# Side-chain replacements in a minibinder against RsfS

The starting design was a helical minibinder of 76 residues, modelled against the ribosomal silencing factor RsfS from Synergistales.

Target sequence: MRTSKSADFSKIVDILSDRHGGKIAVISLAGQSTIADHFVLVTAKSDIHMRTLKDYVTDYLEEQEISYSVEGENSRLWILIDAKDVVVNIFSRKGREFYRLESIWADAPIEYFGGEESEEGADI

Starting binder sequence: MSEKEREFERLYKEARELYERYKDEVEEEDANISLAAIDIVYNFVMSADEERLEKKATFAILILRFVIQFFKDFAQ

Predicted complex (target, then binder):
Amino acid sequence: MRTSKSADFSKIVDILSDRHGGKIAVISLAGQSTIADHFVLVTAKSDIHMRTLKDYVTDYLEEQEISYSVEGENSRLWILIDAKDVVVNIFSRKGREFYRLESIWADAPIEYFGGEESEEGADI
Amino acid sequence: MSEKEREFERLYKEARELYERYKDEVEEEDANISLAAIDIVYNFVMSADEERLEKKATFAILILRFVIQFFKDFAQ
Repeated sequence: MRTSKSADFSKIVDILSDRHGGKIAVISLAGQSTIADHFVLVTAKSDIHMRTLKDYVTDYLEEQEISYSVEGENSRLWILIDAKDVVVNIFSRKGREFYRLESIWADAPIEYFGGEESEEGADI
Repeated sequence: MSEKEREFERLYKEARELYERYKDEVEEEDANISLAAIDIVYNFVMSADEERLEKKATFAILILRFVIQFFKDFAQ
């Protein structure tokens, strides 16, 4: 099997949401001459939760035979999963607030999934 | 070597120097977060194939500038 398959960021968002990842955001970078089409951001509640989120994402990538690499696994503050078309960034609360990756790409469209972007309790 | 690669190398060296200088003076968690970012983007760039290298370097530059600014603001 060739390993040229592309990760589906919507599936990754679903996985992170199902596992209670916080403040899920997708930065759309296509057409900005960047490394990936989408940067997915998520905040973990604890070291264990961060590892759980990472494992579920990498399990999905392996199941789909998508090539990836992982950086920062031992930091417990930021784990970067490079799946080429999609880069997934799993942060501790402190890491998410410290770097605020959303702010680095001020001109890129950002979509939020769950958390503060999702106004649960609103009728619509 | 591209302009982005040259800038990445320069910023990486600067970020490492600032980290080593101030790591024992800033809050421990801030030092840890800064080092993690420096190491992550370094490895991210060094793992790049030729086609992705400039784009990975561009991302790394953004992160490194943020780390550098953090330490410069601390030092003032």

The binder lay against RsfS with its second and third helices. From the second, Ile33, Ala37, Ile40 and Phe44 ran along a largely hydrophobic surface that included the target's Phe98, Tyr99, Trp78 and Leu80. From the third, Phe59 and Ile63 also met target Trp78, while Arg52 and Lys56 formed salt bridges with target Asp82.

All structures and outcomes here were computed, so each verdict reflects a predicted interface and not a laboratory measurement. Each candidate was compared with the baseline, the best design up to that point.

## I33T/I40E

The predicted effect of I33T/I40E was strongly negative. Binder Ile33 had rested against the target's Leu77, Lys94, Phe98 and Tyr99, and Ile40 against its Glu71, Gly72, Trp78 and Leu80. The candidate could not be placed reliably. Polar groups probably suited these greasy sites poorly, and Glu40 may have repelled target Glu71, but neither replacement could be blamed separately.

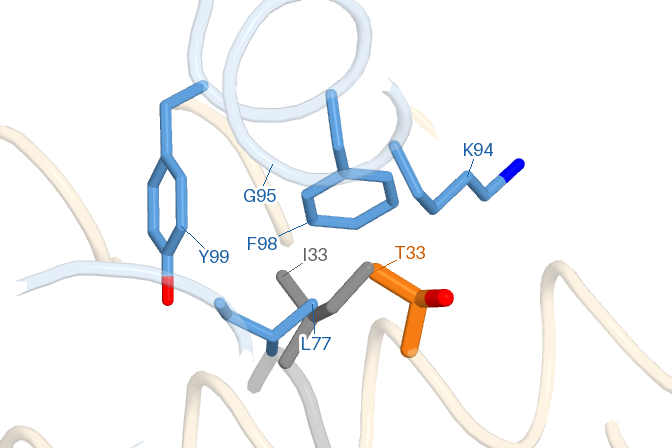
I33T beside target Leu77, Phe98 and Tyr99, with the old side chain gray, the new one orange and target residues blue. Only one of the repeated predictions is pictured each time, with dashes for its possible hydrogen bonds; the text counts only contacts that most of the models share.

## A36D

A36D was predicted to be neutral. Binder Ala36 had only grazed the target's Ser75 and Leu77, and the aspartate formed a hydrogen bond to that serine. Such a bond may do little more than replace one with water.

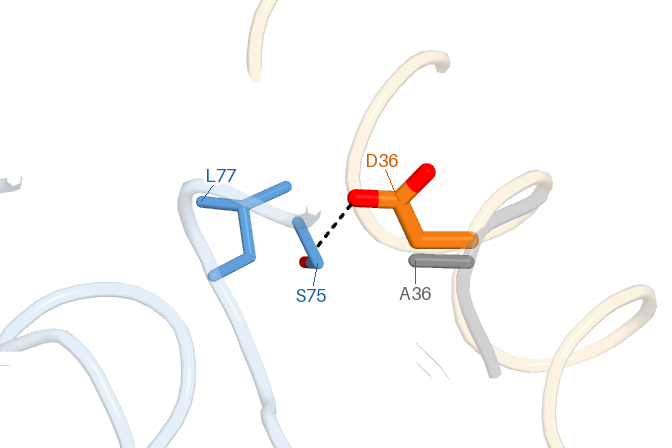
A36D with target Ser75 and Leu77.

## I40L

I40L had a positive predicted effect and became the baseline. The leucine kept the contacts with target Glu71, Trp78 and Leu80 but left Gly72, and binder Phe44 now also reached Glu71. Leucine branches farther from the backbone than isoleucine and favors helices, so it may have fitted more comfortably while remaining hydrophobic.

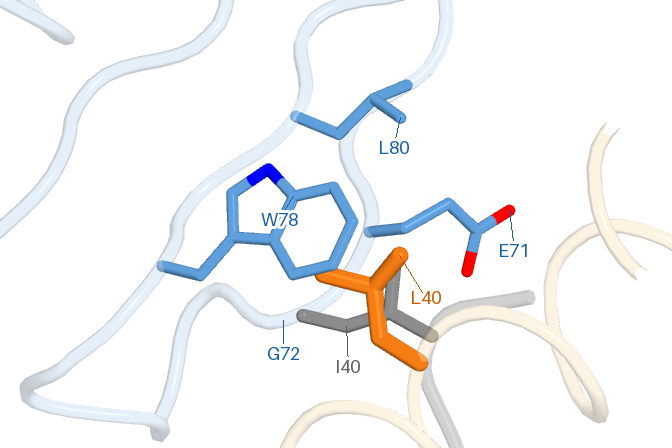
I40L among target Glu71, Gly72, Trp78 and Leu80.

## L62F

With L62F, the prediction was essentially unchanged. Either side chain, on the binder's third helix, leaned on target Ile104. Binder Phe59 gained contact with target Leu101 while binder Phe66 lost target Tyr99, so the larger ring seemed to redistribute packing without improving it.

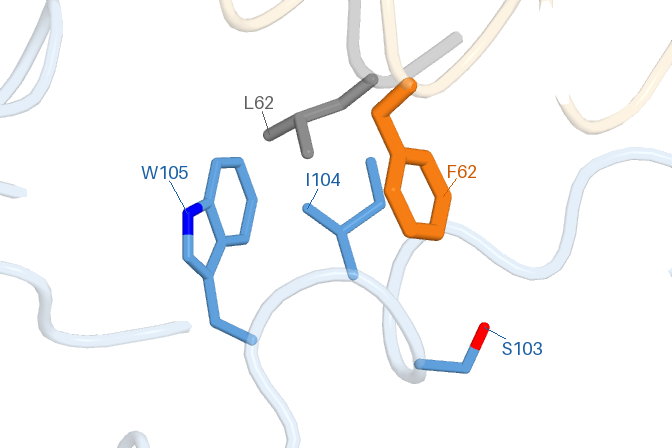
L62F next to target Ser103, Ile104 and Trp105.

## R52E

Reversing a charge with R52E gave a negative predicted effect. Binder Arg52 had paired with target Asp82, hydrogen-bonded to the backbone of target Ile35 and lain against target Lys84. Glutamate formed a salt bridge with that lysine but sat close to Asp82. The new pair apparently could not offset the repulsion and the lost bonds.

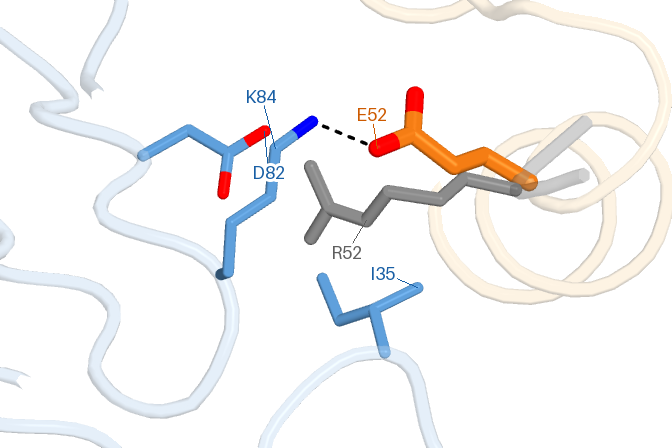
R52E with target Ile35, Asp82 and Lys84.

## F59V

For F59V, the predicted effect was negative and large. Binder Phe59 had sat among the target's aromatic Phe39, Trp78 and Trp105. Valine still touched Phe39 and Trp105 but fell short of Trp78, suggesting that a small hydrophobic group left this site underfilled.

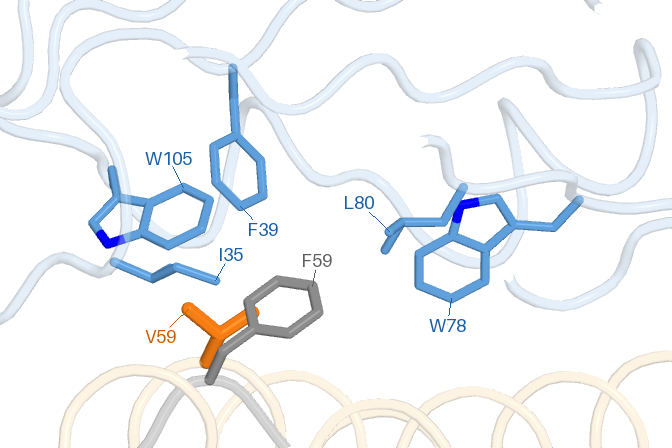
F59V among target Phe39, Trp78 and Trp105.

## A37M

A37M came out negative in the prediction. Methionine met the same target residues as alanine, Trp78 and Tyr99, and binder Val41 gained contact with Trp78. The contacts did not explain the decline, though a long side chain may have crowded a spot where the second helix approached the target closely.

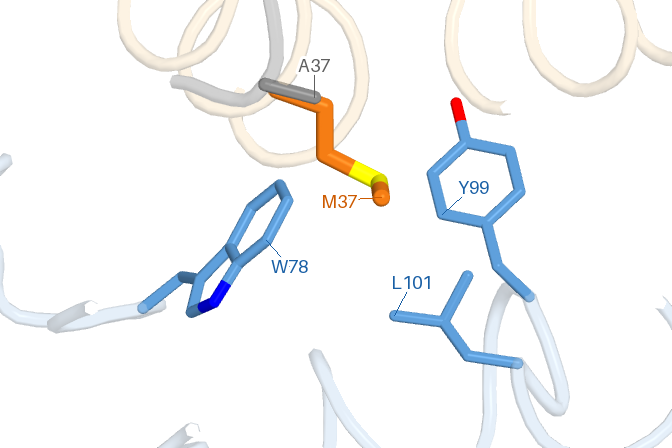
A37M beside target Trp78, Tyr99 and Leu101.

## R52Q/F59I

Together, R52Q/F59I had a strongly negative predicted effect. Binder Gln52 lost the bonds to target Asp82 and Ile35 and only brushed Lys84. Binder Ile59 kept target Phe39 and Trp105 and added Leu29 but, like valine, missed Trp78. Both losses echoed earlier candidates, although their shares could not be separated.

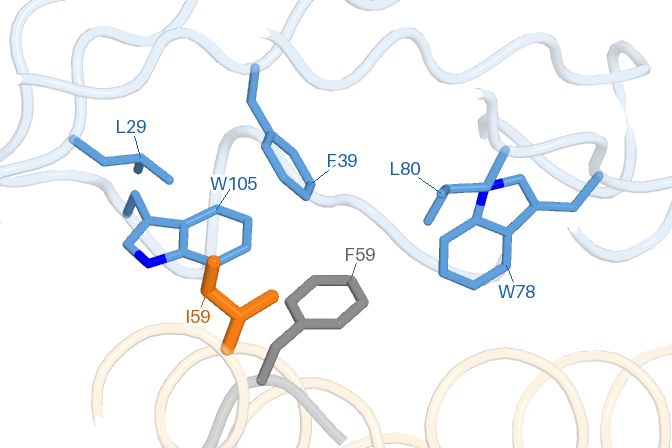
F59I with target Leu29, Phe39, Trp78 and Trp105.

## E29R

The predicted effect of E29R was negative. Binder Glu29, on the second helix, had lain against target Lys94, whereas arginine found no lasting partner. No salt bridge had been modelled there, but an acid plausibly suited the neighboring lysine better than another positive charge did.

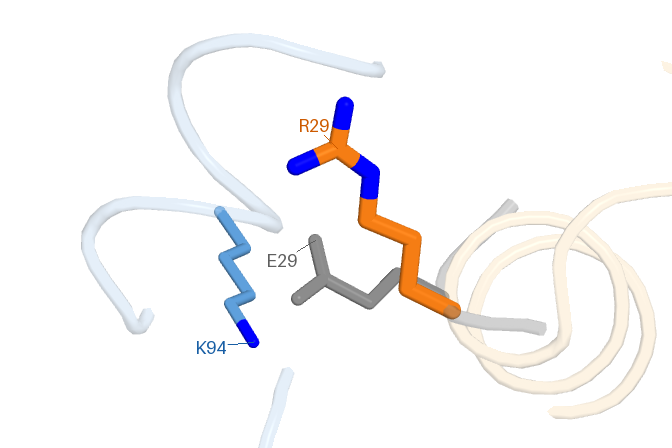
E29R near target Lys94.

## I33V/S47R

I33V/S47R produced a positive predicted effect, and both replacements were carried forward. Binder Val33 kept the packing against target Leu77, Phe98 and Tyr99 and the backbone hydrogen bond to Tyr99, while trading Gly95 for Lys94. At binder position 47, serine's hydrogen bond to target Glu71 became a salt bridge from arginine. That charge pairing was a plausible source of the gain, but neither replacement was tested alone.

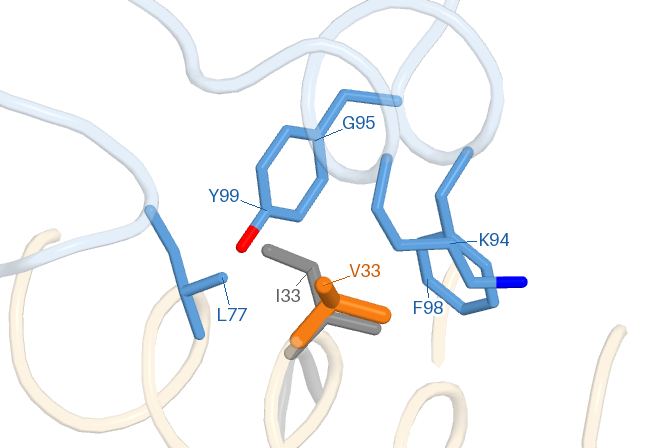
I33V among target Leu77, Lys94, Gly95, Phe98 and Tyr99.

## N32D

N32D made no appreciable predicted difference. Asparagine and aspartate at binder position 32 both merely skimmed target Leu77, so the added charge probably faced mostly solvent.

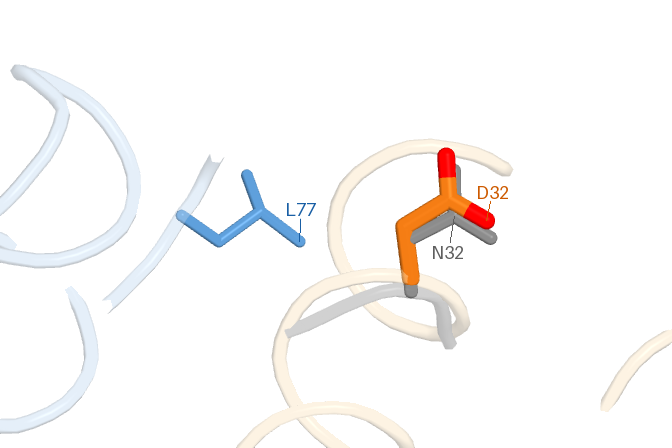
N32D near target Leu77.

## L40K/R52H

A large negative effect was predicted for L40K/R52H. Binder Lys40 still met target Glu71 and Trp78 and hydrogen-bonded to the latter's backbone, but lost Leu80. Binder His52 gave up the bonds to target Asp82 and Ile35 for a hydrogen bond to target Asp37. The whole binder shifted, and its Phe44 left target Ile35 and Glu71 for Phe39 and Val87. Either the charge at a hydrophobic site or the missing salt bridge could have been responsible.

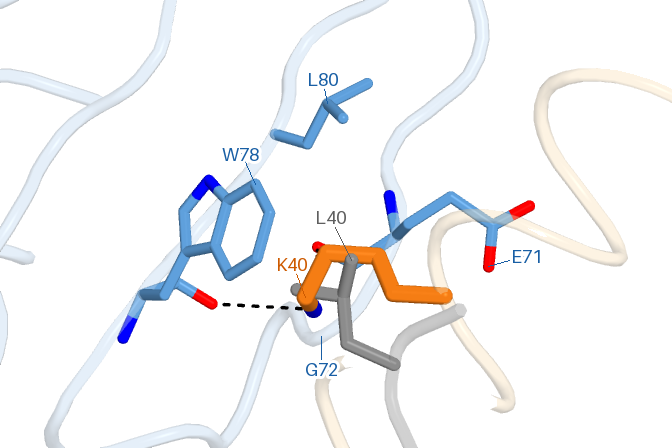
L40K with target Glu71, Gly72, Trp78 and Leu80.

## K55Q

K55Q registered a negative predicted effect. Glutamine preserved the lysine's packing on the target loop at Thr34 and Ile35 and added a hydrogen bond to target Ser33. However, binder Arg52 switched its salt bridge from target Asp82 to Asp85, and binder Phe44 lost target Glu71. These indirect changes may have outweighed the new bond.

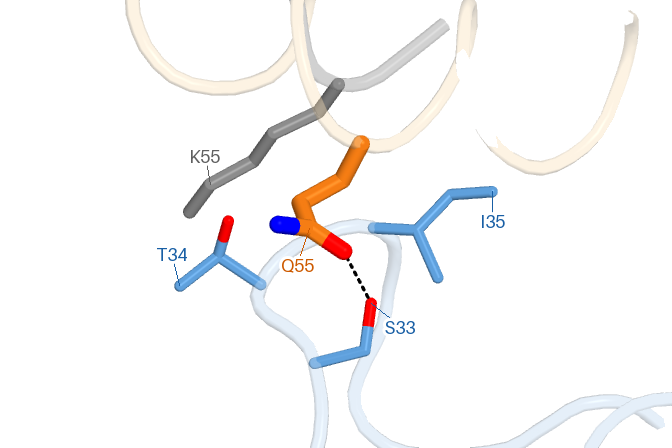
K55Q along target Ser33, Thr34 and Ile35.

## F66N

The predicted effect of F66N was positive, making this candidate the baseline. Binder Phe66, on the third helix, had rested on target Phe98, whereas asparagine made only glancing contact with target Tyr99. The contacts offered no explanation for the gain, but the ring was evidently dispensable in the model.

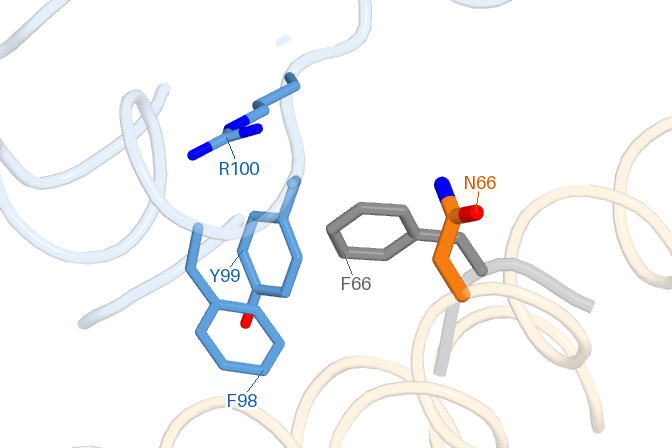
F66N near target Phe98, Tyr99 and Arg100.

## I63T

I63T proved strongly negative in the prediction. Threonine still touched target Trp78, as binder Ile63 had, so the contacts alone did not account for the drop. Threonine is smaller and carries a hydroxyl, which may have been costly to shield from water beside the tryptophan.

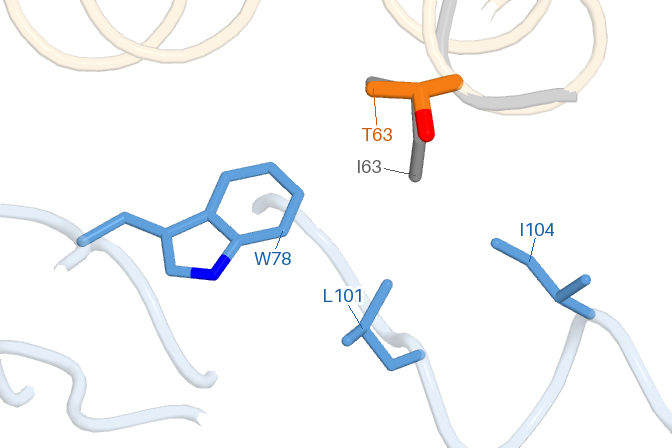
I63T with target Trp78, Leu101 and Ile104.

## A37G/N66L

The net predicted effect of A37G/N66L was negligible. Binder Gly37 lost alanine's packing on target Trp78 and Tyr99 but made a backbone hydrogen bond to Tyr99. Binder Leu66 settled against target Phe98 and Tyr99, and binder Ser34, Ile63 and Val67 also engaged Tyr99. The replacements may have cancelled out, or each may have mattered little.

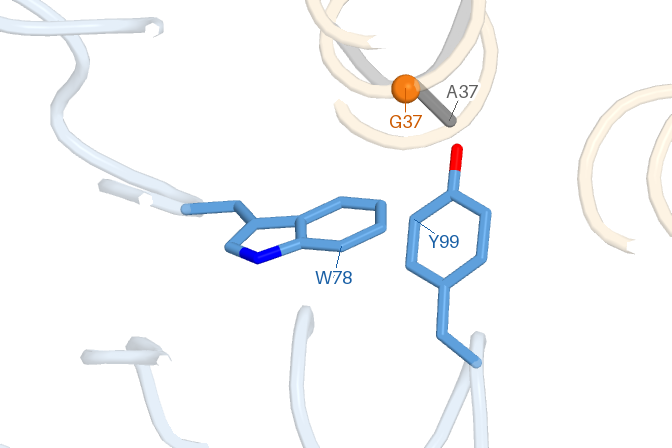
A37G beside target Trp78 and Tyr99.

## D30Y

D30Y left the prediction about level. Binder Asp30 had scarcely reached target Phe98, and tyrosine lay against it. Extra aromatic contact at this edge apparently added little.

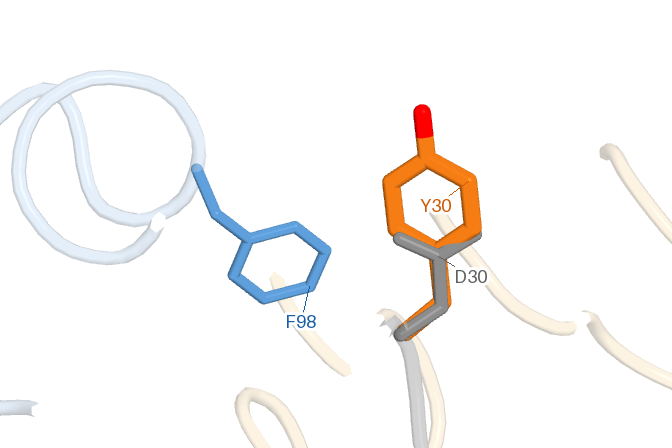
D30Y next to target Phe98.

## A37L/F44K

The predicted effect of A37L/F44K was severely negative, and no dependable binding arrangement emerged. Binder Ala37 had nestled against target Trp78 and Tyr99, while Phe44 had covered target Ile35, Glu71, Leu80 and Asp82. Leucine may have crowded the first site, as methionine seemed to, and lysine removed a broad nonpolar face from the second. Their separate effects remained unknown.

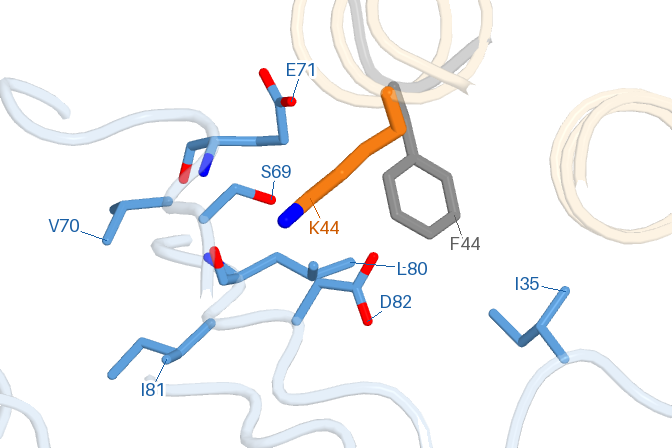
F44K, laid onto the earlier design's pose, with target Ile35, Glu71, Leu80 and Asp82.

## The final design

The best design carried I33V/I40L/S47R/F66N. Its predicted improvement over the start was large, and its interface was modelled with confidence.

Final binder sequence: MSEKEREFERLYKEARELYERYKDEVEEEDANVSLAAIDLVYNFVMRADEERLEKKATFAILILRNVIQFFKDFAQ

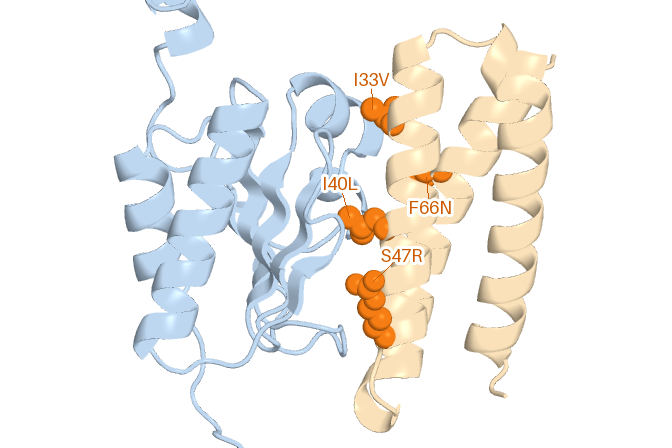
The final complex, with the target pale blue, the binder pale orange and side chains that differ from the start as orange spheres.

## What RsfS wants from a binder

The predictions favored a closely fitted hydrophobic center around target Trp78, supplied by the binder's Leu40, a small Ala37, an aromatic Phe59 and a nonpolar Ile63. Binder Val33 and Phe44 extended this surface, although both positions were changed only in pairs.

Around it, they favored complementary charges: binder Arg52 facing target Asp82, binder Glu29 near target Lys94, and probably binder Arg47 facing target Glu71. Lysine was preferred to glutamine at binder position 55, and asparagine to phenylalanine at 66.

They argued against bulk at binder position 37, smaller aliphatic groups at 59, a polar group at 63 and charge reversals at 29 or 52. Every candidate with a charge at 40 or 44 also fared badly, though always with a second replacement. The changes tried at 30, 32, 36 and 62 brought no predicted gain, so added contacts counted for less than preserving the central fit and its neighboring charge pairs.